# Mutations in a nanobody against a plasmid stabilization protein

The target is a plasmid stabilization protein from Alphaproteobacteria.

Target sequence: MNRIVRSALFKRQLLDITASYRERAGTAIALKFVDQIESSIGFIAATPLACAIYTQLEGKDFRKWGLKDFPVSVFFRLDESGTIILEALYAHRMDIGQRLPKDIE

Starting nanobody (VHH) binder, numbered sequentially along its chain: EVKLVESGGGLVQPGGSLRLSCAASGSIDNMFFTGWYRQTPGKQRDLVADIGSSGSTQYGDSVKGRFTISRDNTKNTVYLQMNSLKPEDTAVYYCYGLDSNVRLYWGQGTQVTVSS

In silico complex, binder last:
């Protein structure tokens, strides 16, 4: 399995989205969300190249993996050492095309 | 190594009270969400209560008005005051904690038995 690194942005987004689910939908849903994030990270770690390329920024492939039961996707890249960098976590209703380049500058 | 340790469980009569504690042992960031689930044999775990870093609380419908969750951030400890206990409150009570990196920790569980 590839080594996983969580960016500061990814960590902040994970915390914010989890808090939002707890406040809007209750703790049980928030914990289900956290469980699916962990499952998704496990899948990404095992088979990163099976995840579709979402876009290319500055010559680097940014890949996307959507959660099974939540409208949220993990955005990540492989660096040259084979390390997986989890760069961002976005809800599907956001304008990800405009946000991702700005958020990772 | 981080562990969550529950204490305060036991046998109590209907109408009685118990106070559960959940303390983190080892090195841990501040708990972001922490609280309690309970499980009766053959059933799924139910939310009892939790408390967020902002102090916001949530309670399961069956315990509202009877249970109070509180937190001591200086001790990384969460307390569950259980009043007016009923036989249906009999369960294994599990502490959980979600740290600032959104890593989930579960305690080993403590038995609460409400019986005459």
């Amino acid at each position: 399995m590839n080594r996983i690194v969580r960016s500061a942005l990814f960590k902040r987004q994970l915390l914010d989205i989890t808090a939002s689910y707890r406040e809007r939908a209750g703790t049980a849903i928030a914990l289900k969300f956290v469980d699916q994030i962990e499952s998704s990270i496990g899948f990404i770690a095992a088979t990163p190249l099976a995840c579709a390329i979402y876009t290319q920024l500055e010559g680097k492939d940014f890949r996307k993996w959507g959660l099974k039961d939540f409208p949220v996707s993990v955005f990540f890249r492989l660096d040259e050492s084979g390390t997986i960098i989890l760069e961002a976590l976005y809800a599907h209703r956001m304008d990800i095309g405009q946000r991702l380049p700005k958020d990772i500058e | 190594e981080v562990k969550l340790v529950e204490s305060g469980g036991g046998l109590v009569q209907p109408g009685g009270s118990l106070r559960l504690s959940c303390a983190a042992s080892g090195s841990i960031d501040n708990m972001f969400f922490t609280g309690w689930y309970r499980q009766t044999p053959g059933k799924q775990r139910d939310l009892v209560a939790d408390i967020g870093s902002s102090g916001s609380t949530q309670y399961g419908d069956s315990v509202k008005g009877r249970f109070t969750i509180s937190r001591d951030n200086t001790k990384n400890t969460v307390y569950l005051q259980m009043n007016s206990l009923k036989p249906e409150d009999t369960a294994v009570y599990y502490c959980y904690g979600l740290d600032s990196n959104v890593r989930l920790y579960w305690g080993q569980g403590t038995q609460v038995t409400v019986s005459s």

All structures and binding effects here come from computation, not measurement.

1. The starting binder is the reference until a design improves on it. Q58D replaces its CDR2 Gln58, which hydrogen-bonds to target Arg22 and Thr27, and L98W replaces its CDR3 Leu98, which touches target Val34. Does the pair improve, impair or maintain binding? It likely impairs it severely. No reliable complex emerges, so neither mutation can be singled out.

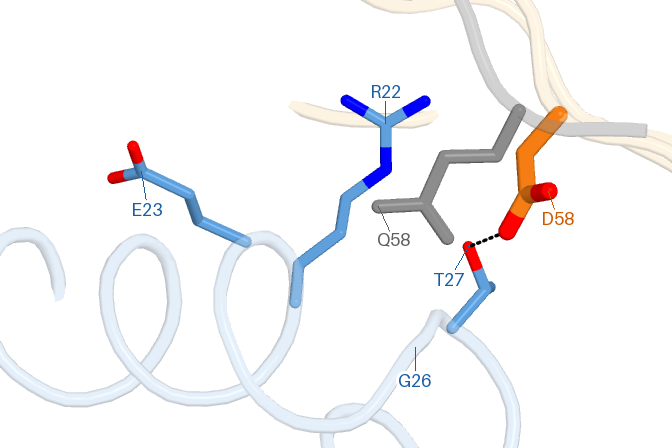
Q58D near target Arg22 and Thr27, with the old side chain gray, the new one orange and target residues blue. Only one of the repeated predictions is pictured each time, with dashes for its possible hydrogen bonds; some don't hold up in repeat predictions, and the text doesn't count them.

2. G52M adds a side chain at binder Gly52, which grazes target Arg22, while Q58L removes the amide that bonds to target Arg22 and Thr27. Does this design bind more tightly than the reference? No, predicted binding is essentially unchanged. Met52 lies against target Ala19 and Arg22, and Leu58 touches only Arg22. Added packing may offset the lost hydrogen bonds.

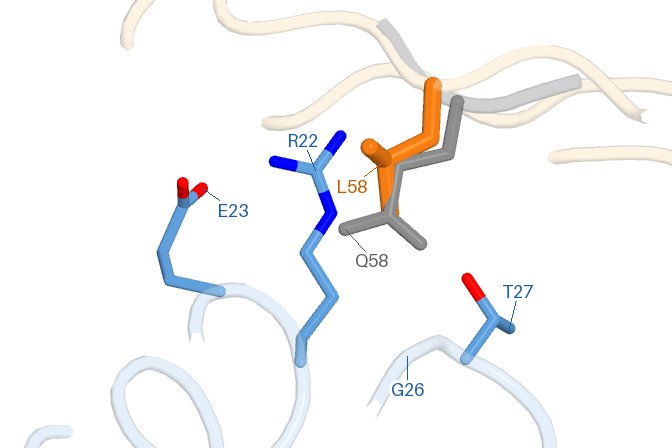
Q58L beside target Arg22, Glu23, Gly26 and Thr27.

3. Y96R and L98Y change binder Tyr96 and Leu98, which rest on target Leu31 and Val34, respectively. Which word fits the resulting binding, stronger or weaker? Much weaker, by prediction, and the binder has no dependable placement. A charge and a bulky ring may both be unwelcome on this hydrophobic helix face.

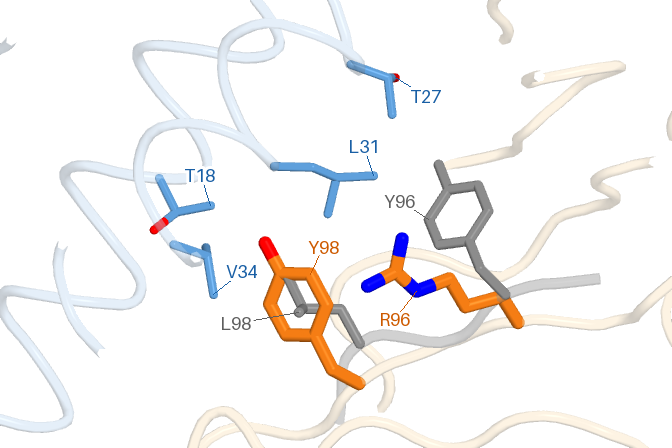
L98Y and Y96R with target Thr18, Thr27, Leu31 and Val34.

4. G52D and S56N both lie by target Arg22, which binder Gly52 brushes and binder Ser56 holds through hydrogen bonds. Is the pair harmful or helpful? Neither, the prediction suggests. Asp52 forms a salt bridge with Arg22, while Asn56 keeps only the backbone hydrogen bond, so gain and loss may cancel.

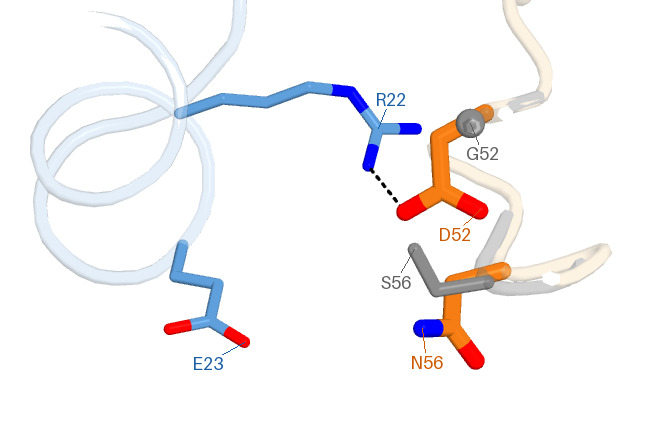
S56N and G52D beside target Arg22 and Glu23.

5. G52S alters the binder glycine at the edge of target Arg22, and Y96R removes the ring lying on target Leu31. Do they compromise recognition of the target? Yes, predicted recognition suffers badly, leaving no trustworthy bound structure. Y96R is shared with design 3, which suggests, without isolating it, that a charge suits Leu31 poorly.

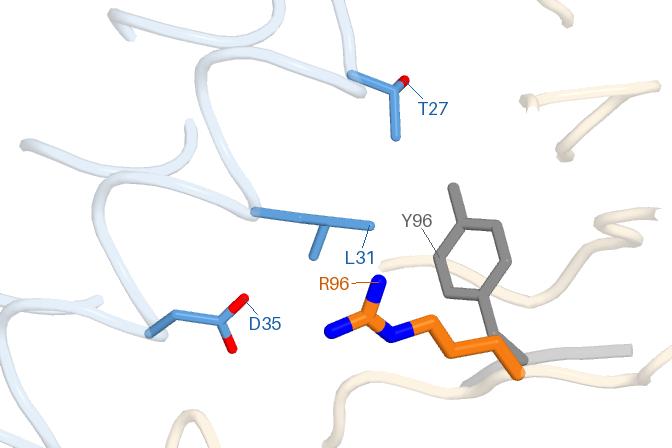
Y96R near target Thr27, Leu31 and Asp35.

6. F32L shrinks the binder's CDR1 Phe32, which covers target Leu15 and Ala19, and Q58K replaces the glutamine bonded to target Arg22 and Thr27. Is this a worse binder than the reference? No, it is expected to bind about the same. Leu32 keeps the Leu15 contact, and Lys58 touches Arg22 and bonds to the backbone of target Glu23. Binder Arg103 also gains a salt bridge with target Glu38, perhaps helping to balance the losses.

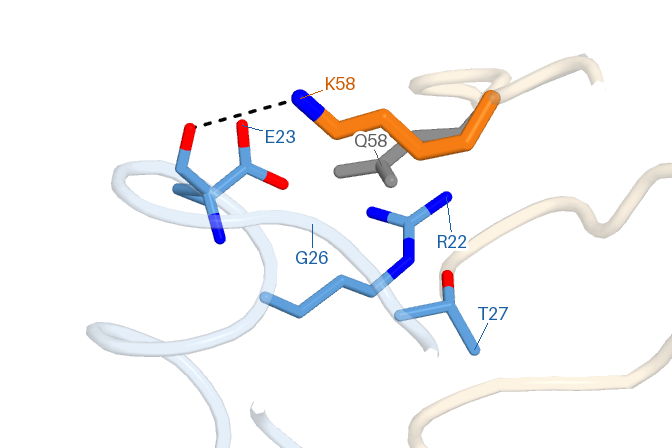
Q58K with target Arg22, Glu23, Gly26 and Thr27.

7. F32I alone takes the binder's aromatic ring away from target Leu15 and Ala19. Would you estimate that it improves, impairs or maintains binding? It likely maintains it, going by the prediction. Ile32 still meets Leu15, so the ring and its Ala19 contact seem dispensable.

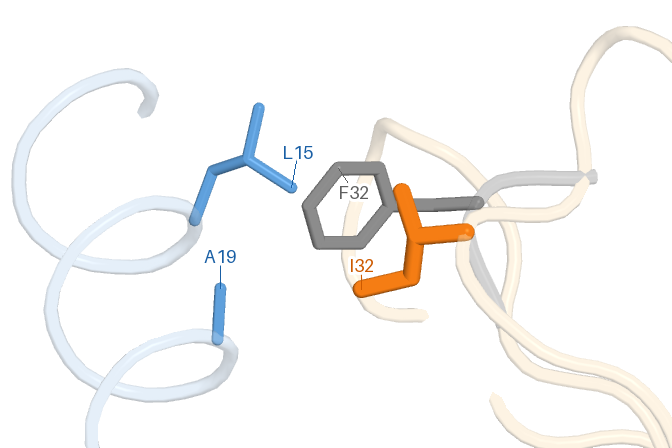
F32I beside target Leu15 and Ala19.

8. F32K puts a charged residue in place of the same binder ring on target Leu15 and Ala19. Does this design bind more tightly than the reference? No, computed binding hardly changes. Lys32 also leans on Leu15, probably using its hydrocarbon stem while its charge stays in water.

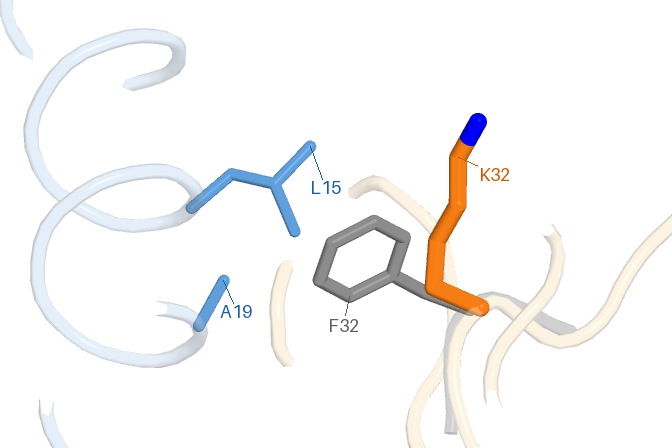
F32K beside target Leu15 and Ala19.

9. F32L trims the binder residue on target Leu15 and Ala19, and Q58E turns the amide bonded to target Arg22 and Thr27 into an acid. Is binding stronger or weaker? It is predicted to be stronger, and this design becomes the reference. Leu32 only skims Leu15, but Glu58 sits against target Gly26 and hydrogen-bonds to the backbone and side chain of Thr27. Binder Phe33 also reaches target Ala30. Design 6 differs only in having Lys58, which points to the glutamate, plausibly because a carboxylate is a good acceptor at the start of a helix.

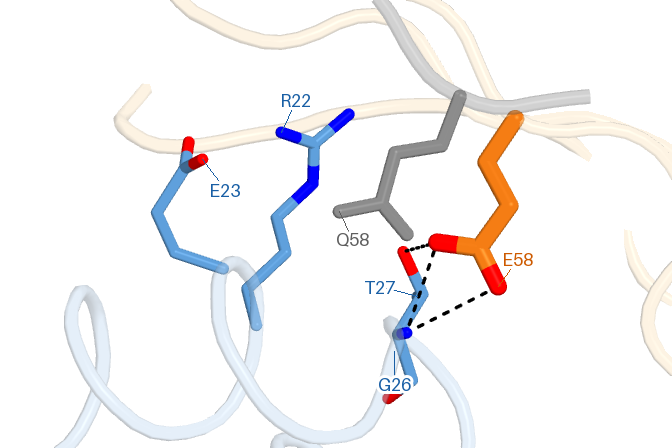
Q58E with target Arg22, Glu23, Gly26 and Thr27.

10. L98F enlarges binder Leu98, which contacts target Val34. Is it harmful or helpful? Harmful, according to the prediction. Phe98 reaches target Leu15 and Thr18 as well as Val34, but binder Val102 loses its hold on Thr18 and Val34. The ring appears to compete with its own loop for space.

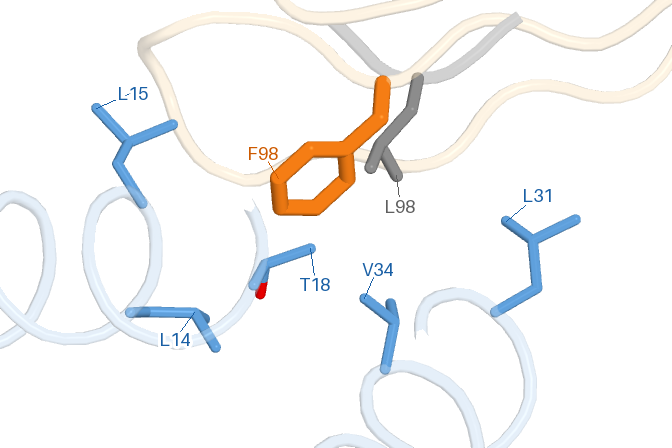
L98F among target Leu14, Leu15, Thr18, Leu31 and Val34.

11. L98H places an imidazole where binder Leu98 meets target Val34. Does it compromise recognition? Yes, modelled recognition is greatly compromised, with no convincing docked arrangement. A rigid, polar ring probably fits poorly in this largely nonpolar space.

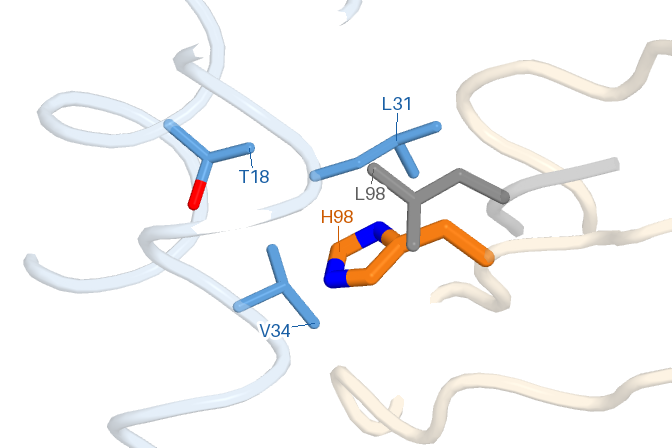
L98H near target Thr18, Leu31 and Val34.

12. L98V shortens that same binder leucine on target Val34. Is the result a worse binder than the reference? No, it is predicted to bind better and becomes the reference. Val98 makes only glancing contact with target Leu31 and Val34, while the backbone of binder Asn101 gains a hydrogen bond to target Arg6. A smaller residue may let CDR3 settle more comfortably, consistent with the poor showing of every ring tried here.

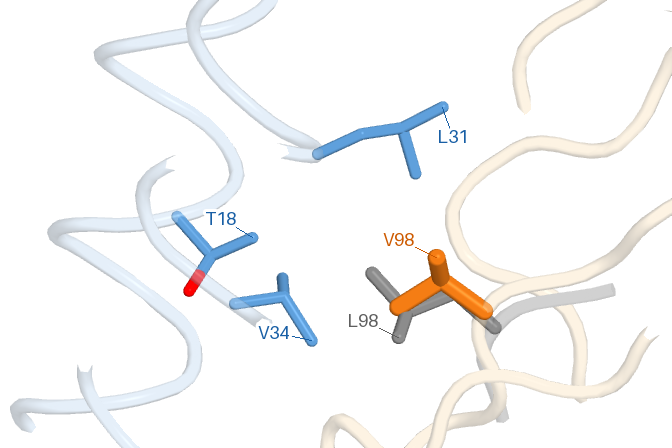
L98V near target Thr18, Leu31 and Val34.

13. L32I changes binder Leu32, now resting on target Leu15 and Thr18, and L104Y changes the binder's CDR3 Leu104, on target Leu31. Does the pair improve, impair or maintain binding? It is expected to impair it greatly. Ile32 retains only Leu15. Tyr104 leaves Leu31 for target Val34 and Asp35, hydrogen-bonding to the latter. Since Ile32 is tolerated in design 7, lost packing at position 104 is the likelier cause, though it is not tested alone.

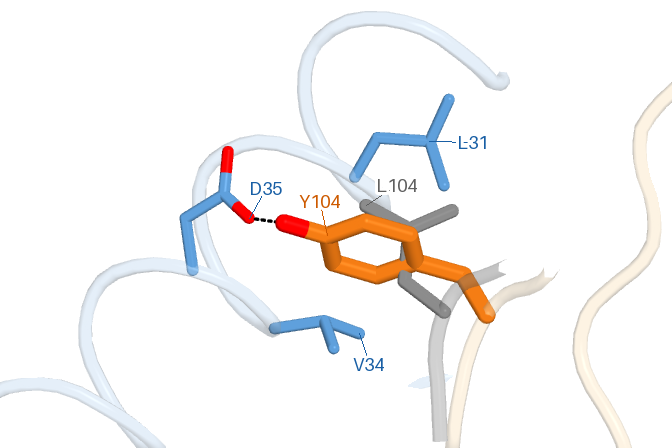
L104Y beside target Leu31, Val34 and Asp35.

14. I51P replaces binder Ile51, which scarcely reaches target Arg22, and E58A removes the side chain that touches target Gly26 and bonds to Thr27. Does this design bind more tightly than the reference? No, predicted binding is far weaker. The Pro51 backbone bonds to Arg22, but binder Ser56 loses its own backbone bond there, and Ala58 makes no lasting contact. Losing the Thr27 bonds, straining CDR2 with proline, or both could be responsible.

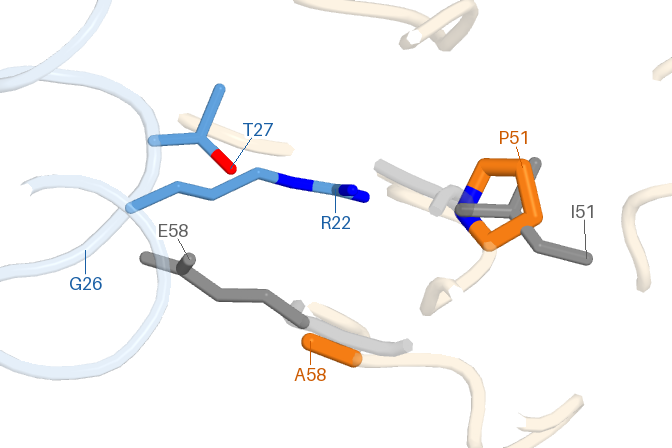
E58A and I51P with target Arg22, Gly26 and Thr27.

15. D50V removes the binder's CDR2 Asp50, which forms a salt bridge with target Arg22 and a hydrogen bond with target Thr27. Is stronger or weaker the word for its binding? Weaker, as computed. Val50 still touches Thr27 but can make neither polar interaction. Binder Glu58 picks up a salt bridge to Arg22, apparently without making up the difference.

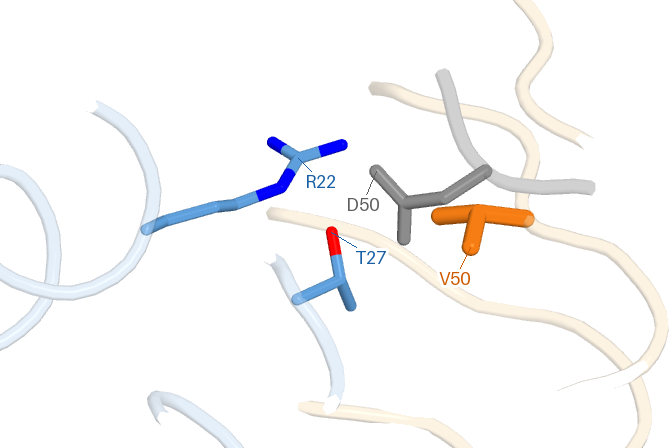
D50V beside target Arg22 and Thr27.

16. V102Y enlarges the binder's CDR3 Val102, which nestles among target Leu14, Leu15, Thr18 and Val34. Is it harmful or helpful? Very harmful, the prediction indicates, and no credible binding mode remains. The hollow between the target's helices probably has room for valine but not tyrosine.

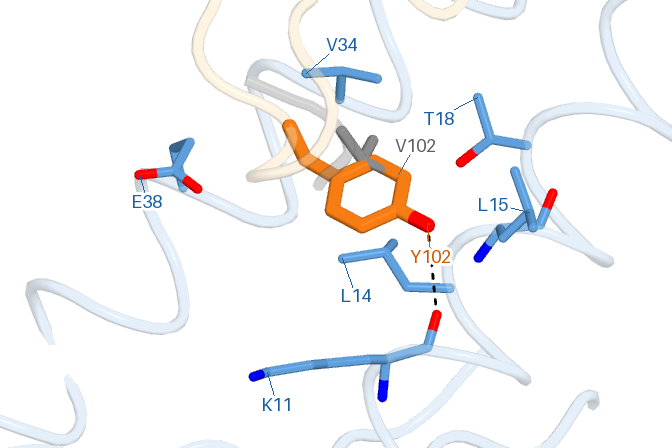
V102Y among target Lys11, Leu14, Leu15, Thr18, Val34 and Glu38.

17. G52M extends binder Gly52, in faint contact with target Arg22, and R103F replaces the binder's CDR3 Arg103, whose positive charge sits near target Arg6. Do they compromise recognition? No, predicted recognition improves, and both mutations join the reference. Met52 spreads over target Ala19, Arg22 and Glu23, and Phe103 lies against Arg6, although binder Asp50 and Ser56 each give up a hydrogen bond. Added packing and relief of charge repulsion may both help, but their shares cannot be separated.

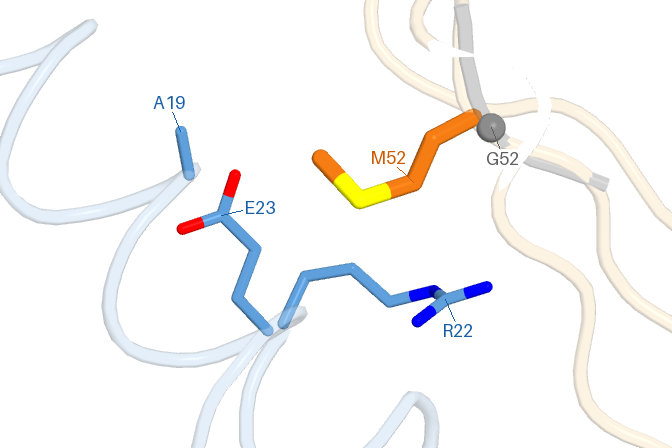
G52M with target Ala19, Arg22 and Glu23.

18. L32I alters binder Leu32, now on target Leu15, Thr18 and Ala19, while D50P removes the aspartate that pairs with target Arg22 and touches Thr27. Is this a worse binder than the reference? Yes, it is predicted to bind far worse, and its position on the target becomes uncertain. Proline cannot form the salt bridge and may distort the strand, though L32I could contribute too.

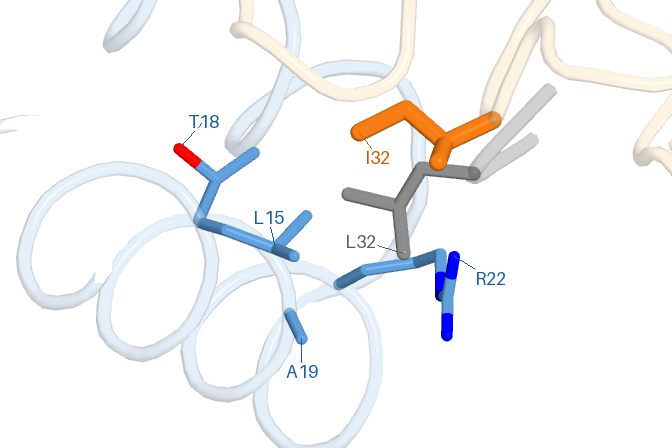
L32I near target Leu15, Thr18, Ala19 and Arg22.

19. F33Y adds a hydroxyl to the binder's CDR1 Phe33, which sits against target Arg22, Ala30 and Leu31. Would you estimate that it improves, impairs or maintains binding? It is predicted to impair it. Tyr33 keeps those partners and adds target Thr18, so the contacts do not explain the loss. Burying a hydroxyl without a hydrogen-bond partner is one possibility.

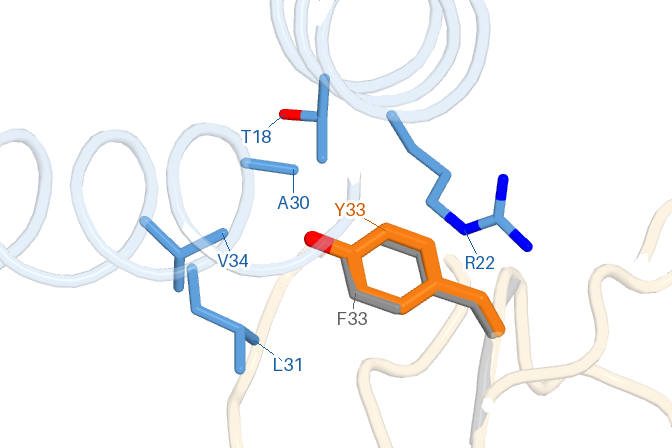
F33Y among target Thr18, Arg22, Ala30, Leu31 and Val34.

The best overall is design 17, which carries F32L, G52M, Q58E, L98V and R103F. Its complex is modelled with confidence, and it is predicted to bind far better than the starting nanobody.

Final sequence: EVKLVESGGGLVQPGGSLRLSCAASGSIDNMLFTGWYRQTPGKQRDLVADIMSSGSTEYGDSVKGRFTISRDNTKNTVYLQMNSLKPEDTAVYYCYGVDSNVFLYWGQGTQVTVSS

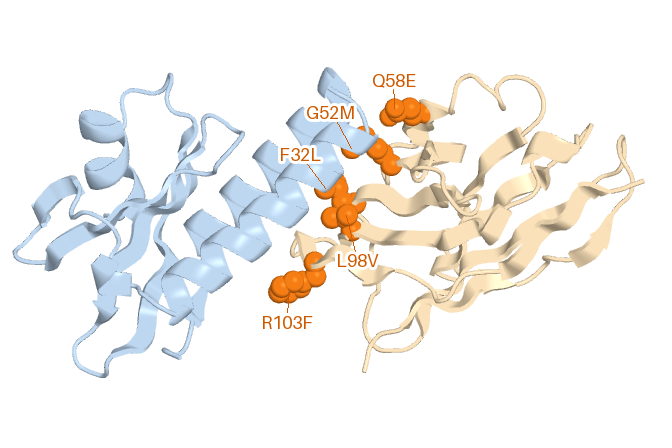
The whole final complex, with the target pale blue, the binder pale orange and side chains that differ from the start as orange spheres.

The predictions favor a binder that covers the target's hydrophobic helix faces without crowding them. That means a compact Val102 among target Leu14, Leu15, Thr18 and Val34, a small nonpolar residue at binder position 98, and binder Phe33, Tyr37, Tyr96 and Leu104 around target Leu31. They also favor acids in CDR2, with Asp50 pairing with target Arg22 and Glu58 accepting hydrogen bonds from target Thr27. Binder Met52 and Phe103, introduced together, lay uncharged side chains against target Arg22 and Arg6, respectively. Binder position 32 accepts varied side chains that reach target Leu15, at least in the starting design.

The predictions argue against rings at binder positions 98 and 102, a hydroxyl on the ring at 33, and loss of the acid at 50. Less certainly, because these appear only alongside other mutations, they also disfavor binder Arg96, Tyr104, Ala58 and proline at 50 or 51.